Biochemist: How does the starting antibody Fv sit on its target, an ABM domain-containing protein from an unclassified Pseudomonas?

The starting design: VH: QVQLVQSGAEVKKPGASVKVSCKASGYTFTEYLISWVRQAPGQGLEWMGVIINAKNKKYAQKLQGRVTMTTDTSTSTAYMELRSLRSDDTAVYYCARNDEQFAQVWGQGTTVTVSS VL: DIQMTQSPSSLSASVGDRVTITCRASEDISGYLSWYQQKPGKAPKLLIYAASTLQTGVPSRFSGSGSGTDFTLTISSLQPEDFATYYCQQYYDDYTFGQGTKLEIK

The target: MFIAATNTVTIHAAPGQVEAVGLMLREMIGSLRDSSGCLSYSAVQSHCNSNLWIVTGHWLTPSDMENHFHNPAQEKYAALLNCESVRSIEFNCQLLA

Predicted starting complex, target first:
Amino acid sequence: MFIAATNTVTIHAAPGQVEAVGLMLREMIGSLRDSSGCLSYSAVQSHCNSNLWIVTGHWLTPSDMENHFHNPAQEKYAALLNCESVRSIEFNCQLLA
Amino acid sequence: QVQLVQSGAEVKKPGASVKVSCKASGYTFTEYLISWVRQAPGQGLEWMGVIINAKNKKYAQKLQGRVTMTTDTSTSTAYMELRSLRSDDTAVYYCARNDEQFAQVWGQGTTVTVSS
Amino acid sequence: DIQMTQSPSSLSASVGDRVTITCRASEDISGYLSWYQQKPGKAPKLLIYAASTLQTGVPSRFSGSGSGTDFTLTISSLQPEDFATYYCQQYYDDYTFGQGTKLEIK
């Protein structure tokens, strides 16, 4: 399967919040998976740091990845920061072609 | 030996529908996407669309509302249905699979002729 | 929609010639461009993807270059089997083909 673009979000959960953050992330990506051109979207807890969540999306075209950043479901990242459920959120993109 | 084998030629009247099949063999069907491309006589290639899964499909804007692409994983077969046919839909219709590890695989083409 | 415009629409050349075909995108597509070869009555064949990467089994006389909006396909020394129609295709935002360039024997 040809993956043309990848986005990654790294989320550092606040102490005691890691499972609650995971629940919110899985709900959010369930909605984002239906985005046009989405090949996969997952959230995985780091083996090396149990307070760390890594969210990864794989996209058929770069335009598909870029367009999905406007999906209102992404506002949950700001909600996580505002409720102090997370210490930090880092967004990265990689074009693979 | 990766192969895409398409259904046979069709002759249709304007207003009818056509459904072209594309049977894949020689690989795990669900690991790759099938796209559809058409070519009118003496003209260039025109991308029609691709199906990622039942909920995620992309169609060329020109064809929105007239085309439906589906797959049947139990038979490793992709389908393209074009409705409300017009004379300018006369073309050879191809299914194709893009794979960077192997030569791109195309079906043999299906000629659809729309005439009154 | 991203439109792809090829130049020239057709050309005639002799075996051994160096041939250059261009493709212009209406918007920046980075390096998300492929080149196809099609012979009469046959399905297209992928030559180049990612603007410059040769598909496995394609002769090294084919090369691609460019980024952004302007792209070229070059055949360094034309062979008899290279007479065909060539298409560029962008895959940055859906997929669009150029109108094609027909390469004929002189």

Structural biologist: Everything said here about structure and binding comes from computed predictions rather than measurements. Numbering runs sequentially along each chain.

The heavy chain meets target M1 and the S35–L39 stretch, and forms a salt bridge to target D64. Light-chain tyrosines lie against target F2, A4, L60, P62 and the C-terminal tail.

Biochemist: What does heavy-chain V50Q + light-chain A50L do?

Structural biologist: The valine grazes target L60, and the alanine rests on target A97. The pair is predicted to be severely damaging. Glutamine skims target L60 and T61, leucine meets target L95, and the antibody shifts, pulling heavy-chain I52 off target G37 and L39. Added bulk may be responsible. The starting design remains the parent sequence, on which mutations are made.

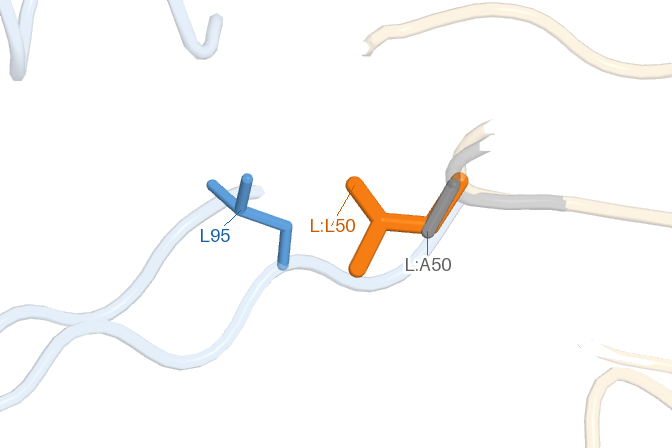
Light-chain A50L near target L95, with the old binder overlaid on the new pose, the old side chain gray, the new orange and the target blue. In every panel, a dashed line is a polar contact in that particular model; the text goes by what most predictions agree on, which may be fewer bonds.

Biochemist: And heavy-chain I52A+N56D + light-chain D93N?

Structural biologist: The isoleucine lies against target G37 and L39, the asparagine hydrogen-bonds to the backbone of target S35, G37 and C38, and the aspartate bonds to target S63. This step is predicted to impair binding. The pose moves and those bonds disappear, as does the salt bridge. Aspartate at heavy-chain 56 cannot donate hydrogen bonds as asparagine does, which may contribute.

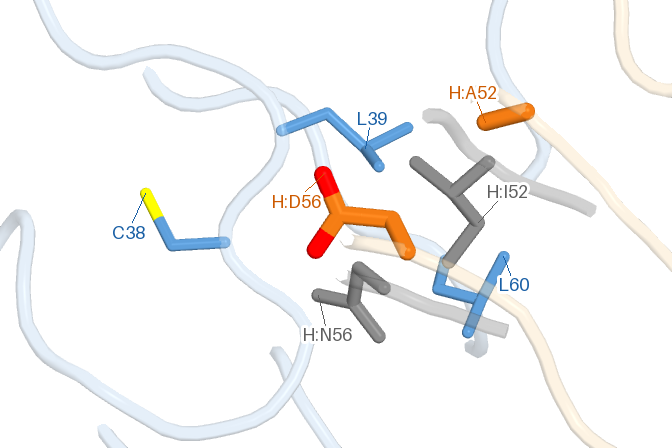
Heavy-chain I52A+N56D near target C38, L39 and L60, with the old binder overlaid on the new pose.

Biochemist: What about heavy-chain N98L + light-chain D94G+Y95F?

Structural biologist: The asparagine has no stable contact, the aspartate sits near target D64, and the tyrosine touches target L60. The combination is predicted to be advantageous and becomes the parent sequence. Leucine and phenylalanine both reach target F2, with phenylalanine also covering target L60 and T61. Hydrophobic packing and relief of charge repulsion could each help.

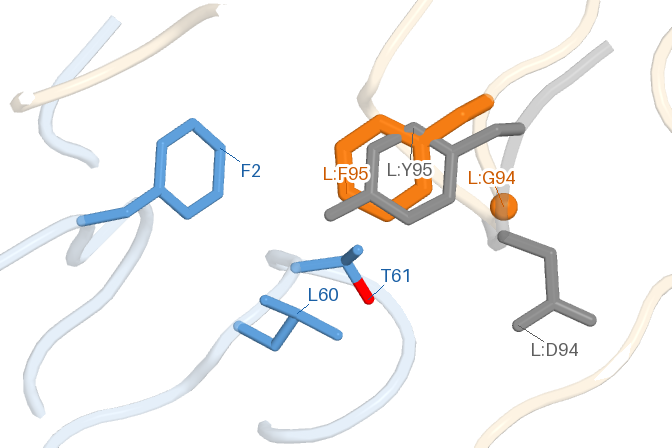
Light-chain D94G+Y95F with target F2, L60 and T61.

Biochemist: How does heavy-chain D99M fare?

Structural biologist: Aspartate only brushes target F2, yet replacing it is predicted to be damaging. Methionine makes no firmer contact, while heavy-chain Q101 loses its bond to target L96 and light-chain F95 leaves target F2. The effect may be indirect.

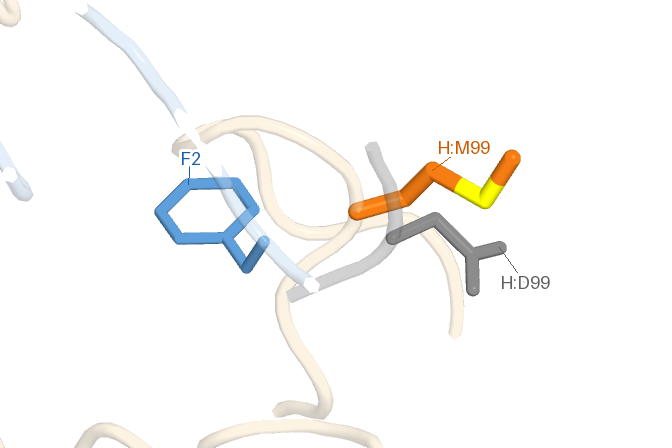
Heavy-chain D99M beside target F2.

Biochemist: And heavy-chain I52V + light-chain G31A?

Structural biologist: Isoleucine here spans target G37, L39 and L60, while glycine grazes target A97. Predicted binding is impaired. Valine keeps only target L39, and alanine finds no lasting partner. The shorter heavy-chain side chain probably fills this patch less well, though its effect isn't isolated.

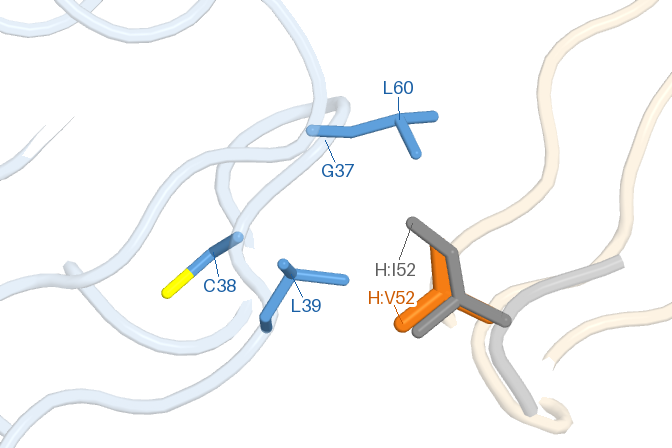
Heavy-chain I52V with target G37, C38, L39 and L60.

Biochemist: What happens with light-chain Y91R?

Structural biologist: Tyrosine lightly touches target F2, T61 and P62. Arginine is predicted to be tolerated, with no clear gain, so the parent sequence stays. It lies against target F2, perhaps using its long hydrocarbon stem, while the bond from heavy-chain Q101 to target L96 lapses.

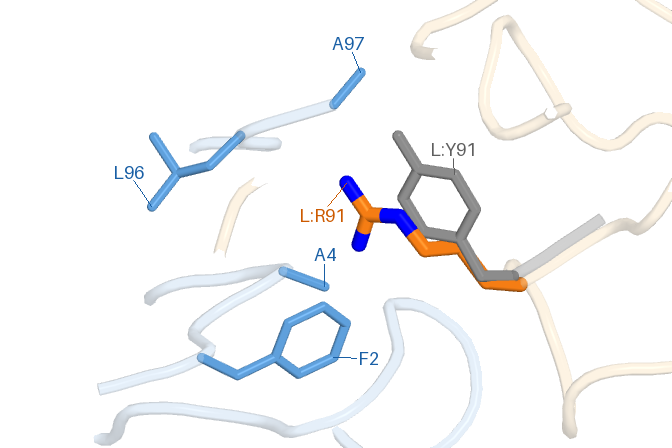
Light-chain Y91R with target F2, A4, L96 and A97.

Biochemist: And heavy-chain N56Q + light-chain Y32F+Y92D?

Structural biologist: The asparagine holds the target's S35–C38 loop. Light-chain Y32 bonds to the backbone of target A4, L96 and A97, and light-chain Y92 touches target P62 and bonds to target S63 and E66. This step is predicted to impair binding greatly. Glutamine bonds to target D34, S35 and G37, phenylalanine packs without hydrogen bonds, and aspartate bonds to target T61 and S63 but gives up P62 and E66. Losing the ring against proline may matter, but the causes can't be separated.

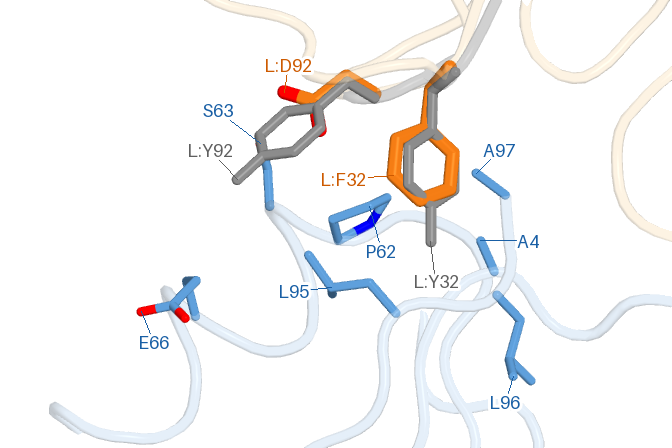
Light-chain Y32F+Y92D with target A4, P62, S63, E66 and L95–A97.

Biochemist: What does heavy-chain Q101M do?

Structural biologist: Glutamine contacts target F2 and L96, bonding to the latter's backbone. The mutation is predicted to be damaging. Methionine makes no persistent contact, so it may be a long hydrophobic side chain with nowhere to settle.

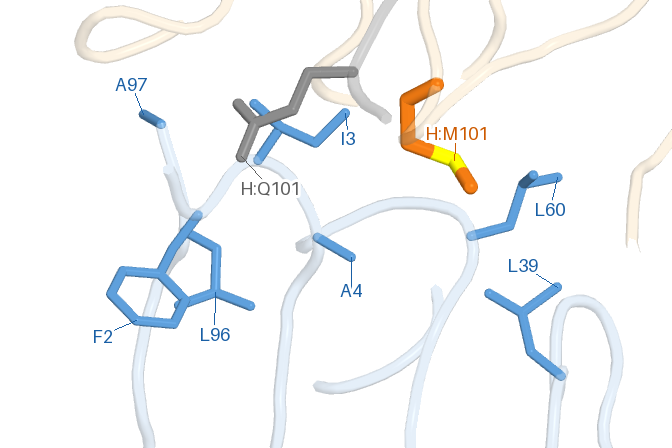
Heavy-chain Q101M with target residues including F2 and L96.

Biochemist: How about heavy-chain F102Y + light-chain G31Y?

Structural biologist: Phenylalanine skims target F2, and glycine skims target A97. Together the mutations are predicted to impair binding. The light-chain tyrosine covers target L96 and A97, but the heavy-chain one finds no stable contact. Heavy-chain Q101 and light-chain Y32 each lose a bond to the target's tail, suggesting that the extra bulk disturbs neighbours.

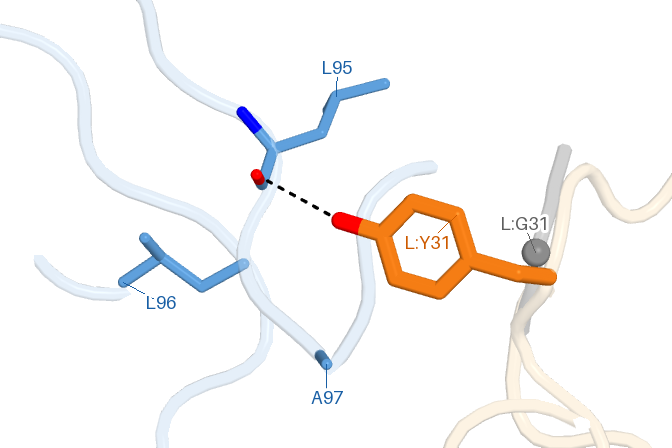
Light-chain G31Y beside target L95, L96 and A97.

Biochemist: And heavy-chain Q101T+F102G?

Structural biologist: Glutamine holds target F2 and L96, with phenylalanine at the edge of target F2. This pair is predicted to improve binding and joins the parent sequence. Both new residues merely brush target F2, but heavy-chain E100 now bonds to the backbone of target M1, and light-chain Y91 settles on target F2. Smaller residues may let their neighbours fit better.

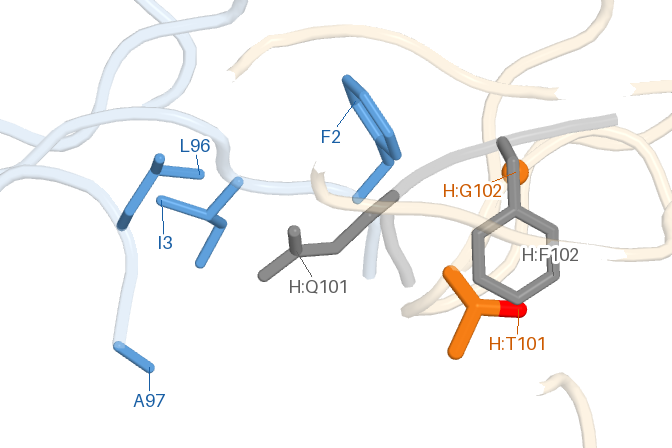
Heavy-chain Q101T+F102G with target F2, I3, L96 and A97.

Biochemist: What comes of heavy-chain N56Y+K58T + light-chain Y91M?

Structural biologist: Asparagine grips the target's S35–C38 loop, lysine bonds to target S36 and pairs with target D64, and tyrosine rests on target F2. The change is predicted to be highly damaging. No reliable pose emerges, so new contacts can't be described. Removing both polar anchors together is a plausible cause.

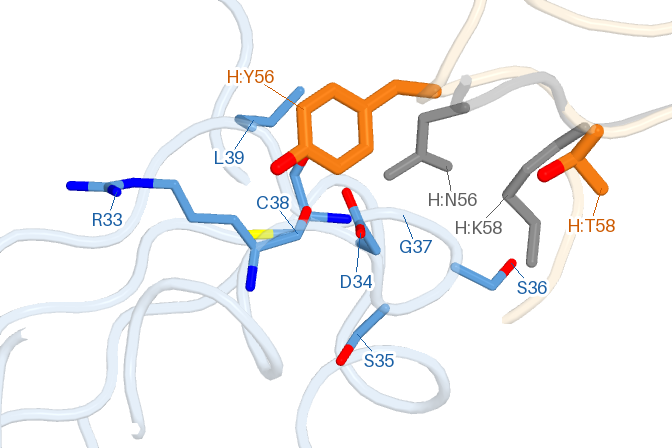
Heavy-chain N56Y+K58T near target R33–L39, with the variant overlaid on the earlier pose.

Biochemist: And heavy-chain K58Y + light-chain F95W?

Structural biologist: Lysine engages target S36 and D64, while phenylalanine spans target F2, L60 and T61. Binding is predicted to be sharply impaired. Tyrosine touches target L60 and hydrogen-bonds to target D64 but cannot form a salt bridge, and tryptophan retains only target F2. Lost charge pairing, an oversized ring or both could explain it.

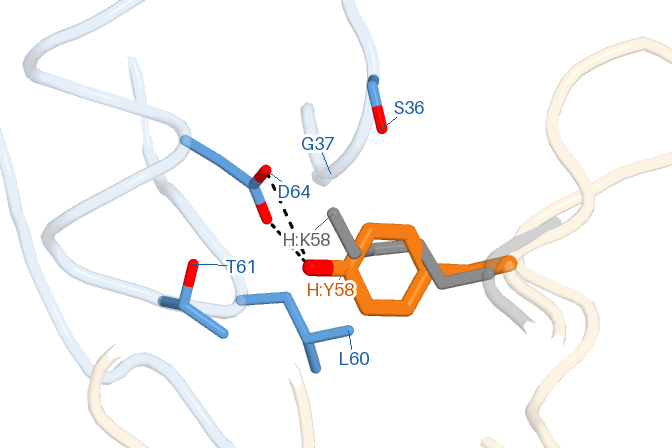
Heavy-chain K58Y with target S36, G37, L60, T61 and D64.

Biochemist: What about heavy-chain L98P?

Structural biologist: Leucine sits against target F2. Proline is predicted to be very damaging. It still touches target F2, but the antibody shifts, and heavy-chain I52 and N56 lose some of their contacts. Proline's constrained backbone probably reshapes the base of CDR-H3.

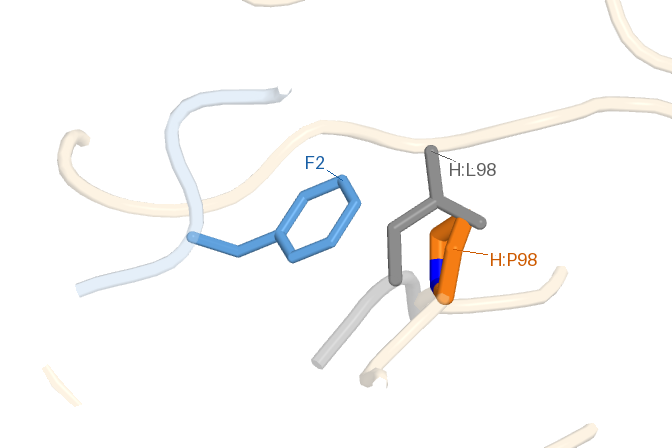
Heavy-chain L98P beside target F2, with the old binder overlaid on the new pose.

Biochemist: And light-chain Y32F alone?

Structural biologist: Tyrosine now bonds to the backbone of target A4 and L96 and lies among target A4, P62, L95 and L96. Removing its hydroxyl is predicted to be advantageous, giving a new parent sequence. Phenylalanine keeps that packing and adds target A97, which light-chain A50 also reaches. This nonpolar patch seems to reward the ring more than the hydrogen bonds. The earlier setback involving this mutation likely reflects its companions or the different parent sequence.

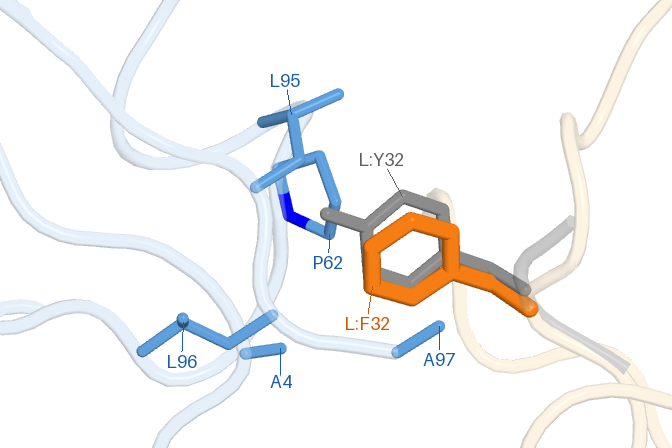
Light-chain Y32F with target A4, P62 and L95–A97.

Biochemist: How does heavy-chain L33D+N56K fare?

Structural biologist: Leucine rests on target M1, and asparagine holds the target's S35–C38 loop. The pair is predicted to impair binding. Aspartate leaves target M1 and only grazes target F2, L39 and L60, while lysine bonds to the backbone of target R33 and C38. A carboxylate probably suits those hydrophobic surroundings poorly.

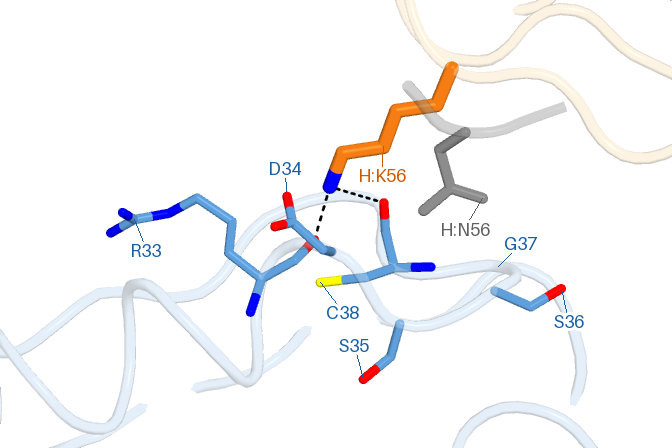
Heavy-chain N56K, from the paired mutations, with target R33–C38.

Biochemist: And heavy-chain N56K by itself?

Structural biologist: Asparagine bonds to target S35, G37 and C38 and touches target S36. Lysine is predicted to be tolerated, and the parent sequence is unchanged. Its bonds to the backbone of target R33 and C38 apparently compensate, even though heavy-chain K58 loses its bond to target S36. That points to heavy-chain L33D as the liability in the previous step.

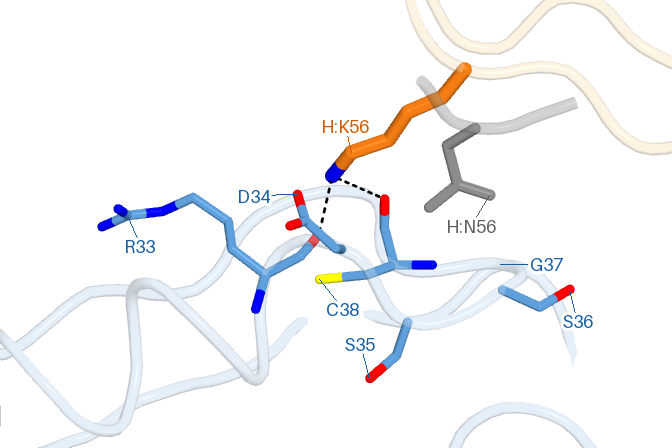
Heavy-chain N56K with target R33–C38.

Biochemist: What about heavy-chain I52Q + light-chain G31Y+F32I?

Structural biologist: Isoleucine contacts target G37 and L39, glycine brushes target A97, and phenylalanine fills the patch between target A4, P62 and the tail. This step is predicted to be strongly damaging. Glutamine only skims target M1, and heavy-chain N56 loses bonds to target S35 and G37. Tyrosine touches target L95 and bonds to its backbone, but the new isoleucine keeps just target P62 and L95. Poorer packing by both chains is the likely reason.

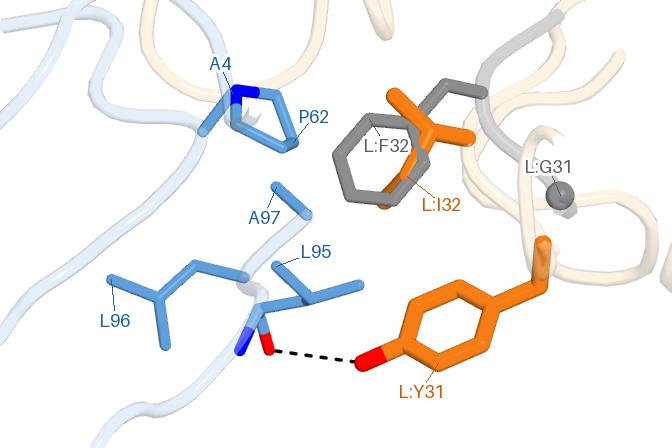
Light-chain G31Y+F32I with target A4, P62 and L95–A97.

Biochemist: Which design comes out best overall?

Structural biologist: The one carrying heavy-chain N98L+Q101T+F102G + light-chain Y32F+D94G+Y95F. It is predicted to bind far better than the starting design, with a confidently modelled interface.

Its sequence: VH: QVQLVQSGAEVKKPGASVKVSCKASGYTFTEYLISWVRQAPGQGLEWMGVIINAKNKKYAQKLQGRVTMTTDTSTSTAYMELRSLRSDDTAVYYCARLDETGAQVWGQGTTVTVSS VL: DIQMTQSPSSLSASVGDRVTITCRASEDISGFLSWYQQKPGKAPKLLIYAASTLQTGVPSRFSGSGSGTDFTLTISSLQPEDFATYYCQQYYDGFTFGQGTKLEIK

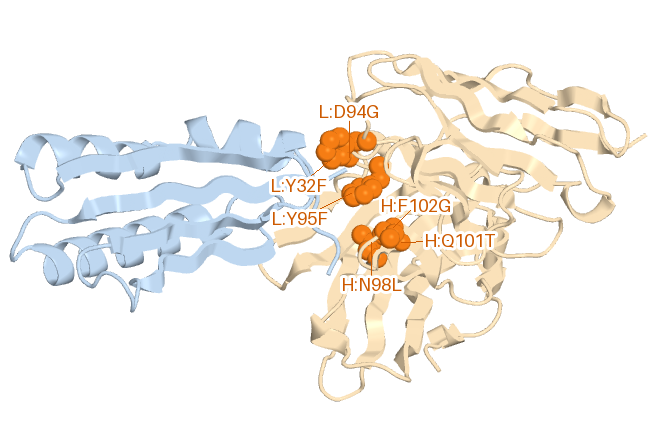
The final complex, with the target pale blue, the binder pale orange and side chains that differ from the start as orange spheres.

Biochemist: So what does this target want from a binder?

Structural biologist: The predictions favor hydrophobic packing flanked by polar anchors. The clearest preference is phenylalanine at light-chain 32, against target A4, P62 and the tail. Heavy-chain L98 and light-chain F95 and Y91 surround target F2, with arginine tolerated at light-chain 91. Heavy-chain L33 covers target M1, and heavy-chain I52 covers target G37 and L39.

For polar contacts, they favor a hydrogen-bond donor, asparagine or lysine, at heavy-chain 56, a positive heavy-chain K58 facing target D64, and light-chain Y92 reaching target P62 and E66. Small residues appear to suit heavy-chain 101 and 102 and light-chain 94. Many of these preferences rest on combined mutations, so they are less certain individually.

The predictions argue against proline at heavy-chain 98, methionine at heavy-chain 99 or 101, and probably acidic side chains beside target M1 or D64. Extra bulk around the target's tail also warrants caution, since a new contact can come at the cost of existing ones.